# Tuning a minibinder against holo-[acyl-carrier-protein] synthase

The target is holo-[acyl-carrier-protein] synthase from a Gemmatimonadales bacterium.

Target sequence: MVSSVTLIGVGIDLIDLERVRTLLARKGEQAMTRFFSAGERDYLATRPDATGHAAARIAAKEAVYKAMQALDGARAIGWREIEVSRDGEGKPAIALHGLAARLSDESGGLRIQVSLTHSATSAGAIAIVEAP

Starting minibinder: SEEEEDEAEVLAMLEEMVDNLRREAGPDYLKDYEVVAAPPPAGVVVKGAEAYITPDGIVLYIRVNGRTLEFKLQRRQ

Co-folded model of the target and the binder:
């Protein structure tokens, strides 16, 4: 069987690390709970450079959100519905929950490819969303 | 200048992210593409970063230091 895929969208986001650092310094637990699942917060708590890892994950969530906007109802997707997880080799991967998961199921199971990184000053992510 | 360093950092981050997608067996259309900076079209205003699918590839608009920059993922010749 030869499968085909349909490109749903591409998203990109860039975020200033200093803005994230300021937010975390002022609102720590509130910001962490707003953006991140418990699993994401547990992972970030293990990192010596939590700000860069947090910023890159916020950028990844935003990039995926933008890449899904061709789907009806996608504007209502929340931050924690797009979870940046880790596979068995530690590579970032996307797990969808709630409305985002329902939209994915309705589209036949979306394939989401993400790349994220950070430097000393910035974090960024690109996401590609495809449907079978 | 500091503006030029910021723009170069954005380009370097874009190159890294695109290269990672290529290594992860991303969509075939990324295999032969490279990031190319271009002057922004008149009247384009973005708040942060936006991506658009075009017949030739993908166009990115990115706000850096109050300016809108245009980057294209273009097919290599």
């Amino acid at each position: 069987m030869v499968s085909s895929v349909t490109l749903i969208g591409v998203g990109i986001d860039l975020i200033d690390l200093e803005r994230v650092r300021t937010l975390l310094a002022r609102k720590g637990e509130q910001a962490m709970t707003r953006f991140f699942s418990a699993g994401e917060r547990d992972y970030l708590a293990t990192r010596p450079d939590a700000t860069g890892h947090a910023a890159a994950r916020i950028a990844a969530k935003e990039a995926v959100y933008k890449a899904m906007q061709a789907l009806d109802g996608a504007r209502a997707i929340g931050w924690r519905e797009i979870e940046v997880s880790r596979d068995g080799e530690g590579k970032p991967a996307i797990a969808l929950h709630g409305l985002a998961a329902r939209l994915s199921d309705e589209s036949g199971g979306l394939r989401i490819q993400v790349s994220l990184t950070h430097s000393a000053t910035s974090a960024g992510a690109i996401a590609i969303v495809e449907a079978p | 200048s500091e503006e030029e360093e910021d723009e170069a950092e954005v380009l370097a981050m874009l190159e890294e992210m695109v290269d990672n997608l290529r290594r992860e067996a991303g969509p075939d259309y990324l295999k032969d593409y490279e990031v190319v900076a271009a002057p922004p079209p008149a009247g384009v205003v973005v708040k942060g970063a936006e991506a658009y699918i075009t017949p030739d590839g993908i166009v990115l608009y990115i706000r850096v230091n109050g300016r809108t920059l245009e980057f294209k993922l273009q097919r290599r010749q």

Every structure and every change in binding described here is a computed prediction, not a measurement.

## 1. Ala25Leu and Gly26Leu

The starting design is our first template. Its Ala25, in the first helix, makes a backbone hydrogen bond to target Arg111, and Gly26, in the next loop, grazes target Gln113. Are two leucines harmful or helpful?

Prediction: Harmful, apparently. Leu25 rests against Gln113, but the Arg111 bond disappears and Leu26 finds no lasting partner. Replacing a flexible glycine may also strain the turn out of the helix.

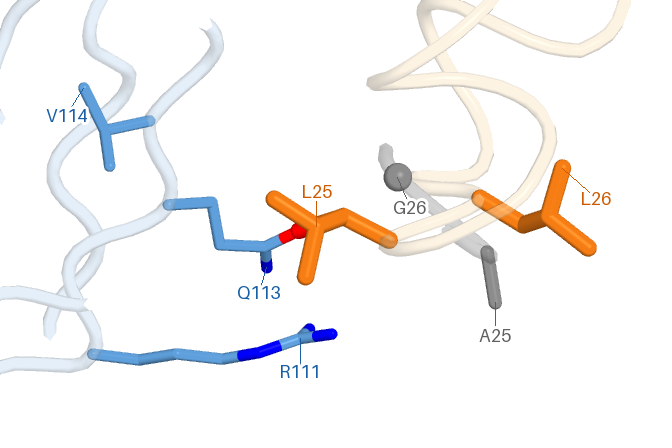
Ala25Leu and Gly26Leu near target Arg111, Gln113 and Val114, with old side chains gray, new ones orange and target residues blue. Throughout, dashed lines are the polar contacts of just the one model drawn; a bond that most other predictions lack is treated as absent in the text.

## 2. Met13Thr and Met17Tyr

On the same helix, Met13 touches target Ser122 and Ala123. Met17 lies across target Thr117, Gly124, Ala125 and Ile126, with a backbone hydrogen bond to Ser115. Does this mutant improve on the template?

Prediction: No, it's a big step backward, with no reliable binding pose. Tyrosine may be too long and rigid for the space methionine fills, though threonine, a poor helix former, could share the blame.

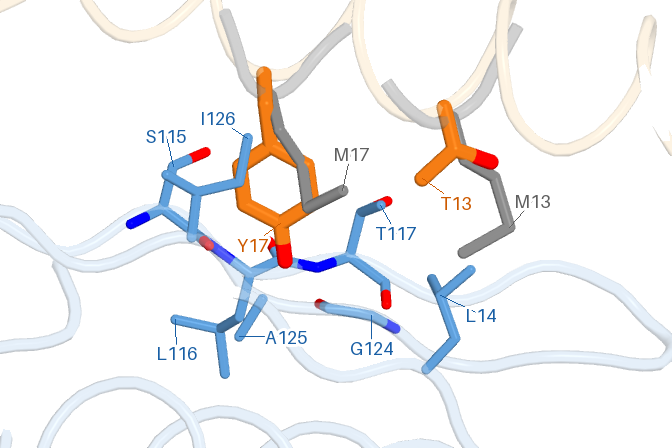
Met17Tyr and Met13Thr laid onto the template's pose, near target Leu14, Ser115, Thr117 and Ile126.

## 3. Glu24Gln and Tyr33Met

Glu24, late in the helix, forms a salt bridge with target Lys91. Tyr33, on the first strand, has no regular target contact. With these substitutions, would the binder hold on more firmly?

Prediction: Yes, more firmly. Gln24 trades the salt bridge for a hydrogen bond to the backbone of target Val114, while Met33 stays off the interface. Unlike a carboxylate, an amide can donate to a backbone carbonyl, which may explain the gain, though the two substitutions are not tested apart. This mutant becomes the template.

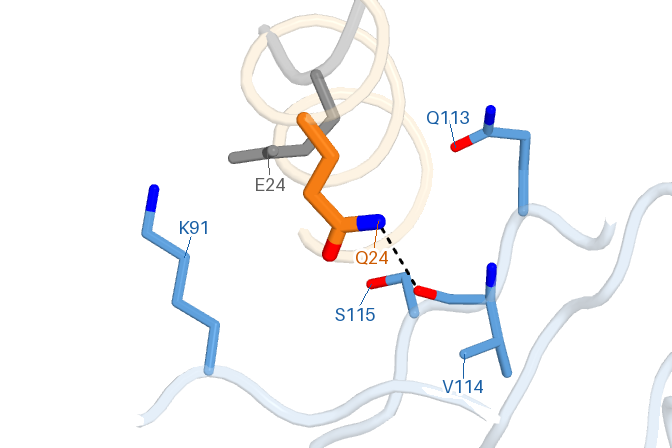
Glu24Gln beside target Lys91, Gln113, Val114 and Ser115.

## 4. Glu16Ile and Ile58Ala

The helix's Glu16 leans on target Thr117 and hydrogen-bonds to it, while Ile58, on the third strand, covers target Val10. Is the pair harmful or helpful?

Prediction: Very harmful, apparently, and no dependable pose emerges. Isoleucine cannot make the side-chain hydrogen bond, but the likelier cost is the hydrophobic packing lost when position 58 shrinks to alanine.

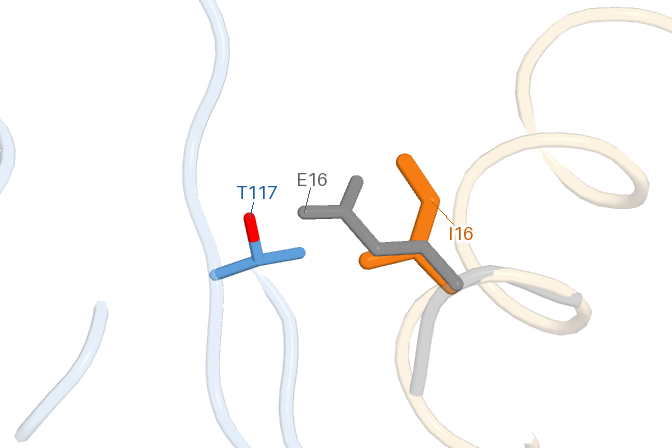
Glu16Ile next to target Thr117.

## 5. Ala49Phe and Ile62Val

Ala49, on the second strand, touches target Ile12 and makes a backbone hydrogen bond to target Lys66. Ile62, on the third, meets target Leu14. Is this mutant an improvement?

Prediction: No, it's much worse. Phe49 keeps those contacts and reaches target Asp13 and Leu14, but Val62 only brushes Leu14, and the binder's Leu60 loses Ile12. The ring may be prying the binder's sheet away from the target.

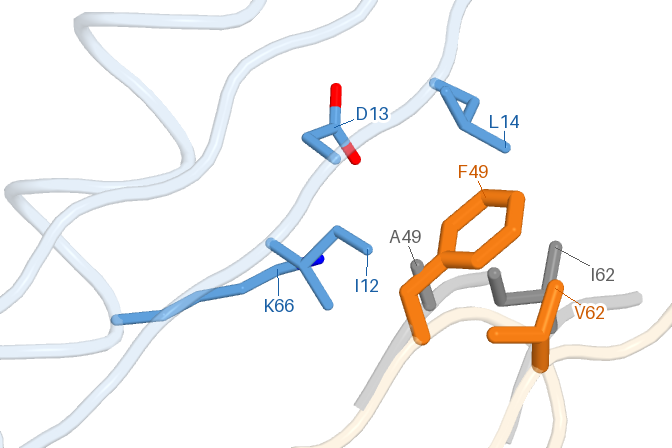
Ala49Phe and Ile62Val with target Ile12, Asp13, Leu14 and Lys66.

## 6. Met13Arg and Tyr29Leu

In the current template, Met13 sits against target Leu14 and Ser122. Tyr29, in the loop after the helix, contacts target Gln113 and Ile128 and hydrogen-bonds to Glu130. Would this mutant grip more firmly?

Prediction: No, far less firmly. Arg13 moves over to target Thr117, and Leu29 settles on target Leu7 and Ile128. The new contacts probably cannot repay the loss of methionine's greasy contact and tyrosine's hydroxyl.

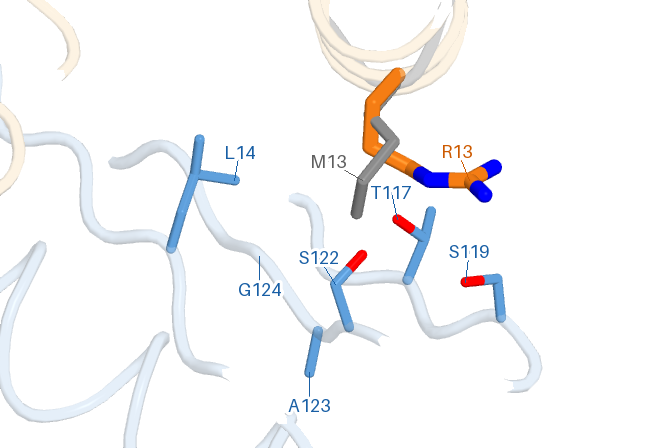
Met13Arg among target Leu14, Thr117, Ser119 and Ser122.

## 7. Leu21Lys and Ala49Glu

The helix's Leu21 lies over target Gln113, Val114, Ser115 and Ile126, and Ala49 sits by target Ile12 and Lys66. Are charges here harmful or helpful?

Prediction: Severely harmful, apparently, leaving no credible complex. Either substitution could force a charge out of water and against nonpolar surface, a cost that nearby Lys66 does not seem to offset.

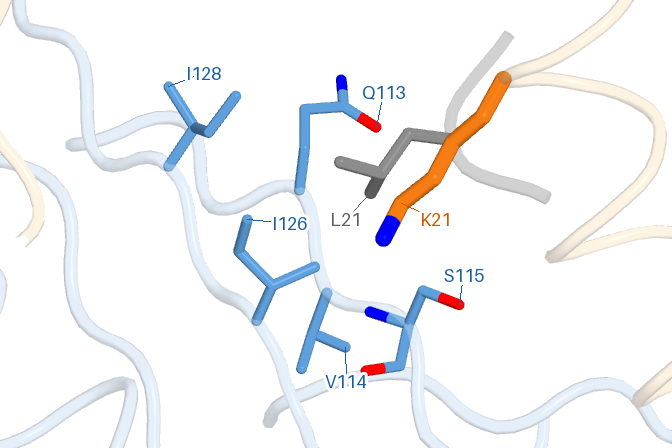
Leu21Lys laid onto the template's pose, by target Gln113, Val114, Ser115 and Ile126.

## 8. Met13Pro and Asn20Thr

Met13 contacts target Leu14 and Ser122, and Asn20, two helical turns along, hydrogen-bonds to target Ser115. Does this mutant beat the template?

Prediction: No, it falls far behind and has no trustworthy pose. Proline lacks the backbone NH a helix needs, and threonine may be too short to reach Ser115.

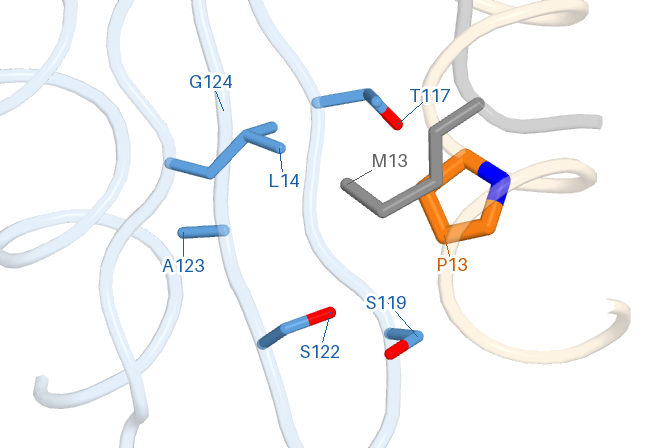
Met13Pro near target Leu14, Thr117 and Ser122.

## 9. Leu30Phe and Ala49Arg

Leu30, in the loop, skims target Ile128, while Ala49 touches target Ile12 and bonds to Lys66 through its backbone. Would larger side chains give a firmer hold?

Prediction: No, a much weaker one. Phe30 makes fuller contact with Ile128, but Arg49 leaves Ile12 for target Asp13 and Leu14, and the binder's Met13 loses Leu14. The Lys66 bond survives, so crowding or charge at position 49 is a plausible cause.

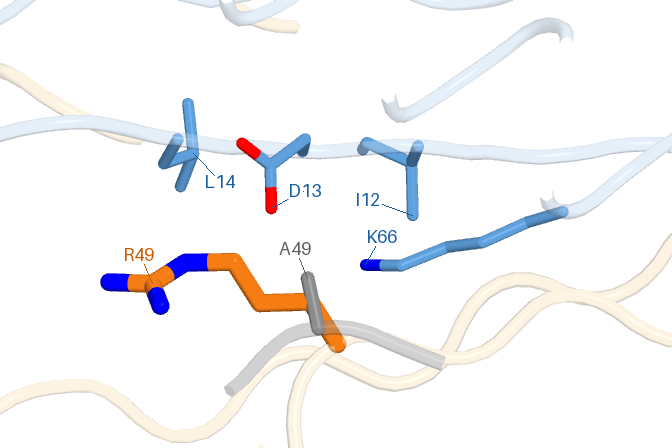
Ala49Arg beside target Ile12, Asp13, Leu14 and Lys66.

## 10. Leu60Phe and Lys72Val

Leu60, on the third strand, rests on target Ile12. Lys72, on the fourth, makes no consistent target contact. Are these substitutions harmful or helpful?

Prediction: Helpful, apparently. Phe60 spans target Ile12 and Ile126, and the binder's Ala51 gains contact with Gly11 and Ile12, although the helix gives up some packing. The ring likely fills spare hydrophobic space. Val72 stays clear of the target but could help by stabilizing its strand. This mutant is the new template.

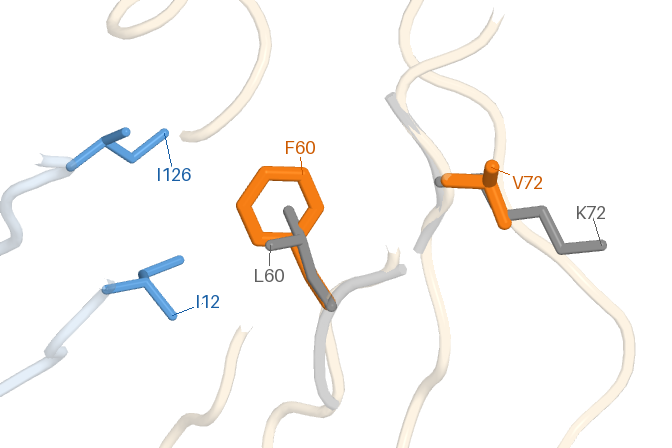
Leu60Phe and Lys72Val, with target Ile12 and Ile126.

## 11. Glu16Ser and Gln24Asn

On the helix, Glu16 hydrogen-bonds to target Thr117, and Gln24 to the backbone of target Val114. Is a mutant with shorter polar side chains an improvement?

Prediction: No, it's on par, and the template stays. Ser16 loses touch with the target, and Asn24 only grazes target Lys91. Neither hydrogen bond seems essential, perhaps because water is a comparable partner.

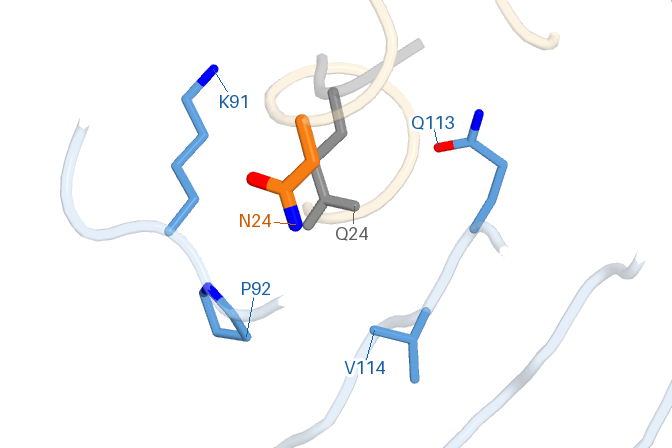
Gln24Asn near target Lys91, Pro92, Gln113 and Val114.

## 12. Leu21Glu and Ala51Tyr

Leu21 now covers target Gln113, Val114, Ser115 and Ile128. Ala51, on the second strand, fits against target Val10, Gly11 and Ile12. Would this mutant hold on more firmly?

Prediction: No, far less firmly, with no convincing pose. Glutamate would bury a charge, and tyrosine probably cannot fit where a methyl group lies so close to the target's strand. Either might be enough.

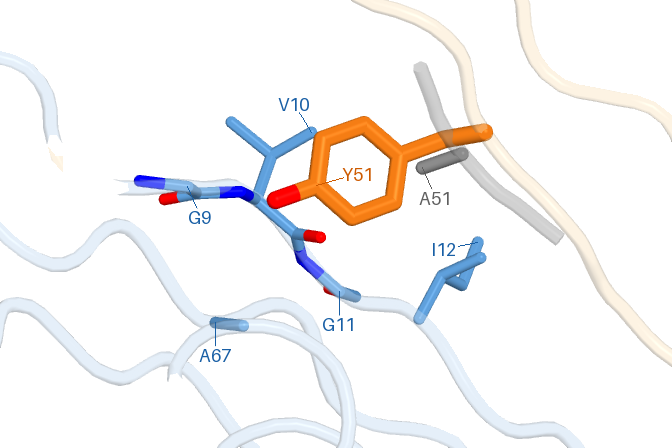
Ala51Tyr laid onto the template's pose, against target Val10, Gly11 and Ile12.

## 13. Glu7Gln and Met17His

Glu7, early in the helix, sits off the interface. Met17 contacts target Ser115, Thr117, Gly124, Ala125 and Ile126, and bonds to Ser115 through its backbone. Is the pair harmful or helpful?

Prediction: Helpful, apparently. His17 keeps most of that packing, adds target Leu116, and hydrogen-bonds to both Ser115 and Thr117, while the binder's Glu16 loses its bond to Thr117. A compact ring with polar nitrogens seems well matched to these hydroxyls. Gln7 remains out of contact, though an indirect contribution is possible. This mutant takes over as the template.

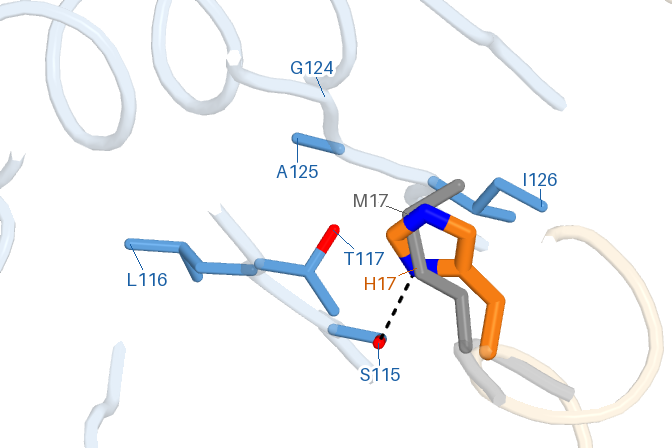
Met17His with target Ser115, Leu116, Thr117, Ala125 and Ile126.

## 14. Gln24Ile and Ala49Trp

Gln24 now hydrogen-bonds to the backbone of target Pro92 and Val114. Ala49 touches target Ile12 and Leu14 and bonds to Lys66. Does this mutant improve on the template?

Prediction: No, it's a large step back. Ile24 loses its hydrogen bonds and sits loosely. Trp49 keeps alanine's contacts, but the binder's Met13 slips off Leu14 and its Ala51 off Ile12, again suggesting that bulk at 49 displaces other residues.

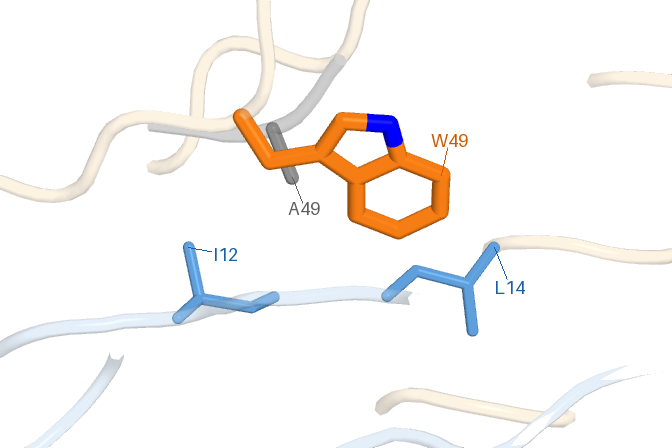
Ala49Trp beside target Ile12 and Leu14.

## 15. His17Tyr and Ala51Ile

His17 hydrogen-bonds to target Ser115 and Thr117, and Ala51 nestles against target Val10 and Ile12. Would these replacements tighten the grip?

Prediction: No, they greatly weaken it, and the pose becomes unreliable. Tyrosine at 17 and enlargement at 51 have each appeared in an earlier poor mutant. Both sites probably have little room, but the pairing hides which matters more.

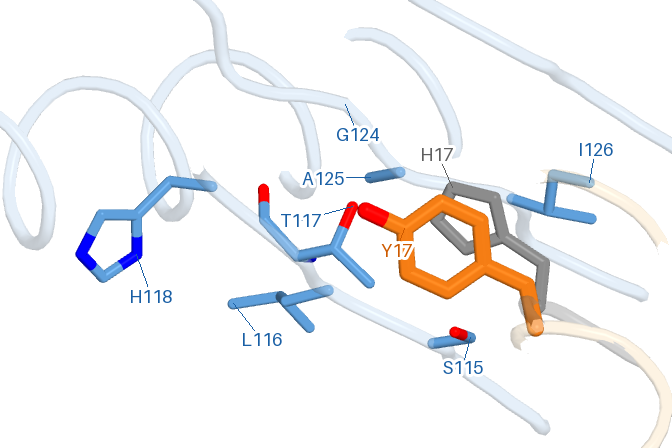
His17Tyr laid onto the template's pose, among target Ser115, Thr117, Ala125 and Ile126.

## 16. Gln24Trp and Tyr29Asn

Gln24 bonds to the target backbone at Pro92 and Val114. Tyr29 contacts target Val2, Gln113 and Glu130, hydrogen-bonding to the last. Are these substitutions harmful or helpful?

Prediction: Very harmful, apparently. Trp24 turns to target Lys91, with packing and a backbone hydrogen bond, while Asn29 has no stable partner. Asparagine is likely too short to anchor the loop as tyrosine does.

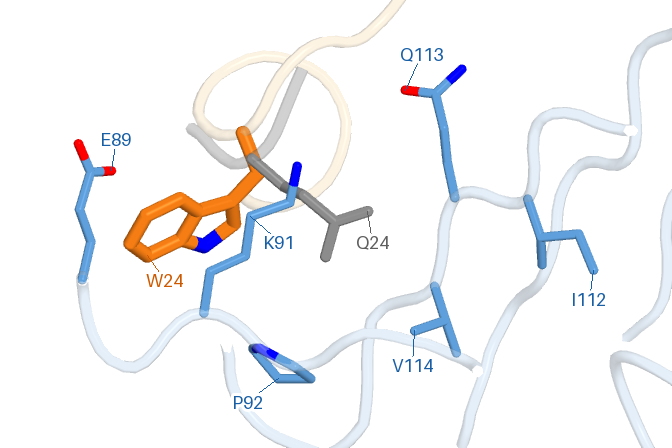
Gln24Trp near target Lys91, Pro92, Gln113 and Val114.

## 17. Gln24Glu and Tyr29Arg

Gln24 again starts out bonded to target Pro92 and Val114, and Tyr29 to target Glu130. Is a mutant with charges at both sites an improvement?

Prediction: No, it's far worse, and no well-defined complex forms. The starting design accommodates Glu24, so suspicion falls more on Arg29. Arginine could in principle pair with Glu130, but may be a poor stand-in for the flat ring.

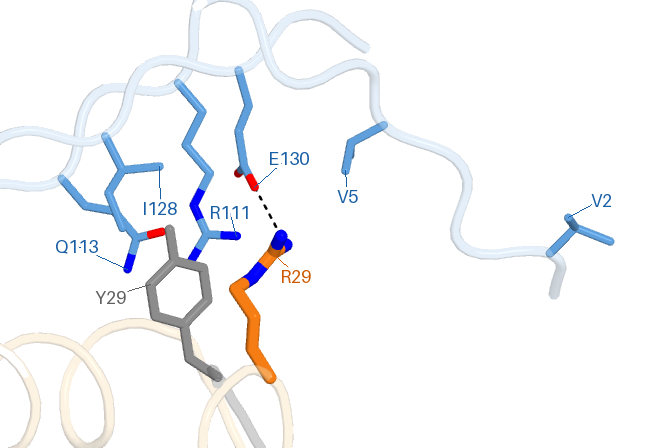
Tyr29Arg with target Val2, Arg111, Gln113 and Glu130.

## 18. Arg23Ala and Ala25Tyr

Near the helix's end, Arg23 lightly touches target Lys91, and Ala25 rests on target Gln113. Would this mutant hold on more firmly?

Prediction: No, much less firmly. Ala23 is out of contact. Tyr25 keeps Gln113 and hydrogen-bonds to the backbone of target Val114, but the binder's Gln24 loses that partner and its Tyr29 lets go of Glu130. The added ring appears to unsettle its neighbors.

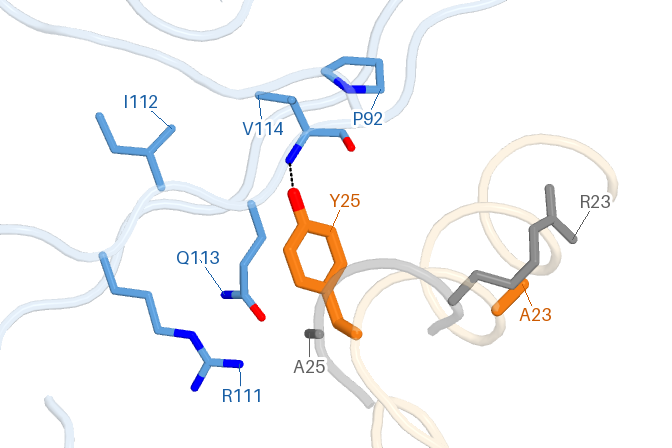
Ala25Tyr and Arg23Ala near target Pro92, Arg111, Gln113 and Val114.

## The best design

Mutant 13 is the best overall, carrying Glu7Gln, Met17His, Glu24Gln, Tyr33Met, Leu60Phe and Lys72Val. It is predicted to bind far better than the starting design, with a confidently modelled interface.

Final sequence: SEEEEDQAEVLAMLEEHVDNLRRQAGPDYLKDMEVVAAPPPAGVVVKGAEAYITPDGIVFYIRVNGRTLEFVLQRRQ

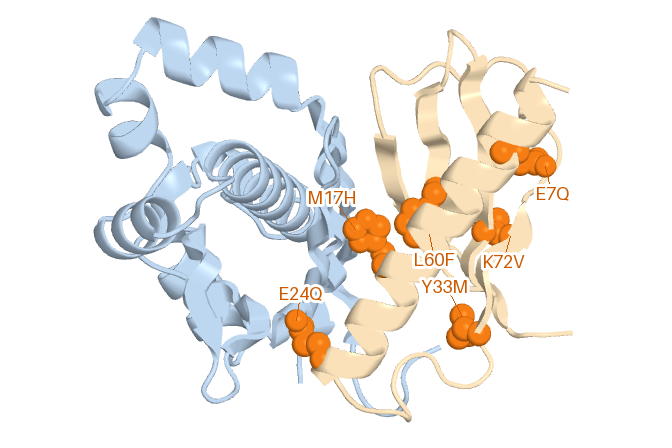
The final complex, with the target pale blue, the binder pale orange and the side chains that differ from the start as orange spheres.

## What this target wants

The predictions favor a binder that lays a helix along the target's Gln113 to Thr117 strand and a sheet against its Leu7 to Leu14 stretch. Because substitutions come in pairs, preferences at single positions are inferences.

On the helix, they favor histidine at 17, between target Ser115 and Thr117, with Asn20 also bonding to Ser115. Met13 and Leu21 supply nonpolar packing. Position 24 suits a neutral amide, though its hydrogen bonds look dispensable, as does the one from position 16. In the following loop, Tyr29 offers a ring for packing and a hydroxyl for target Glu130.

On the sheet, the favored pattern is small alanines at 49 and 51, flanked by larger hydrophobic residues: Ile53 on target Leu7 and Gly9, Ile58 on Val10, and Phe60 across Ile12 and Ile126.

The predictions argue against bulk at binder positions 25, 49 and 51, charge at 13, 21 and 49, tyrosine at 17, proline within the helix, and replacing Tyr29. A larger side chain seems to pay only where there is room for it, since new contacts often come at the expense of existing ones.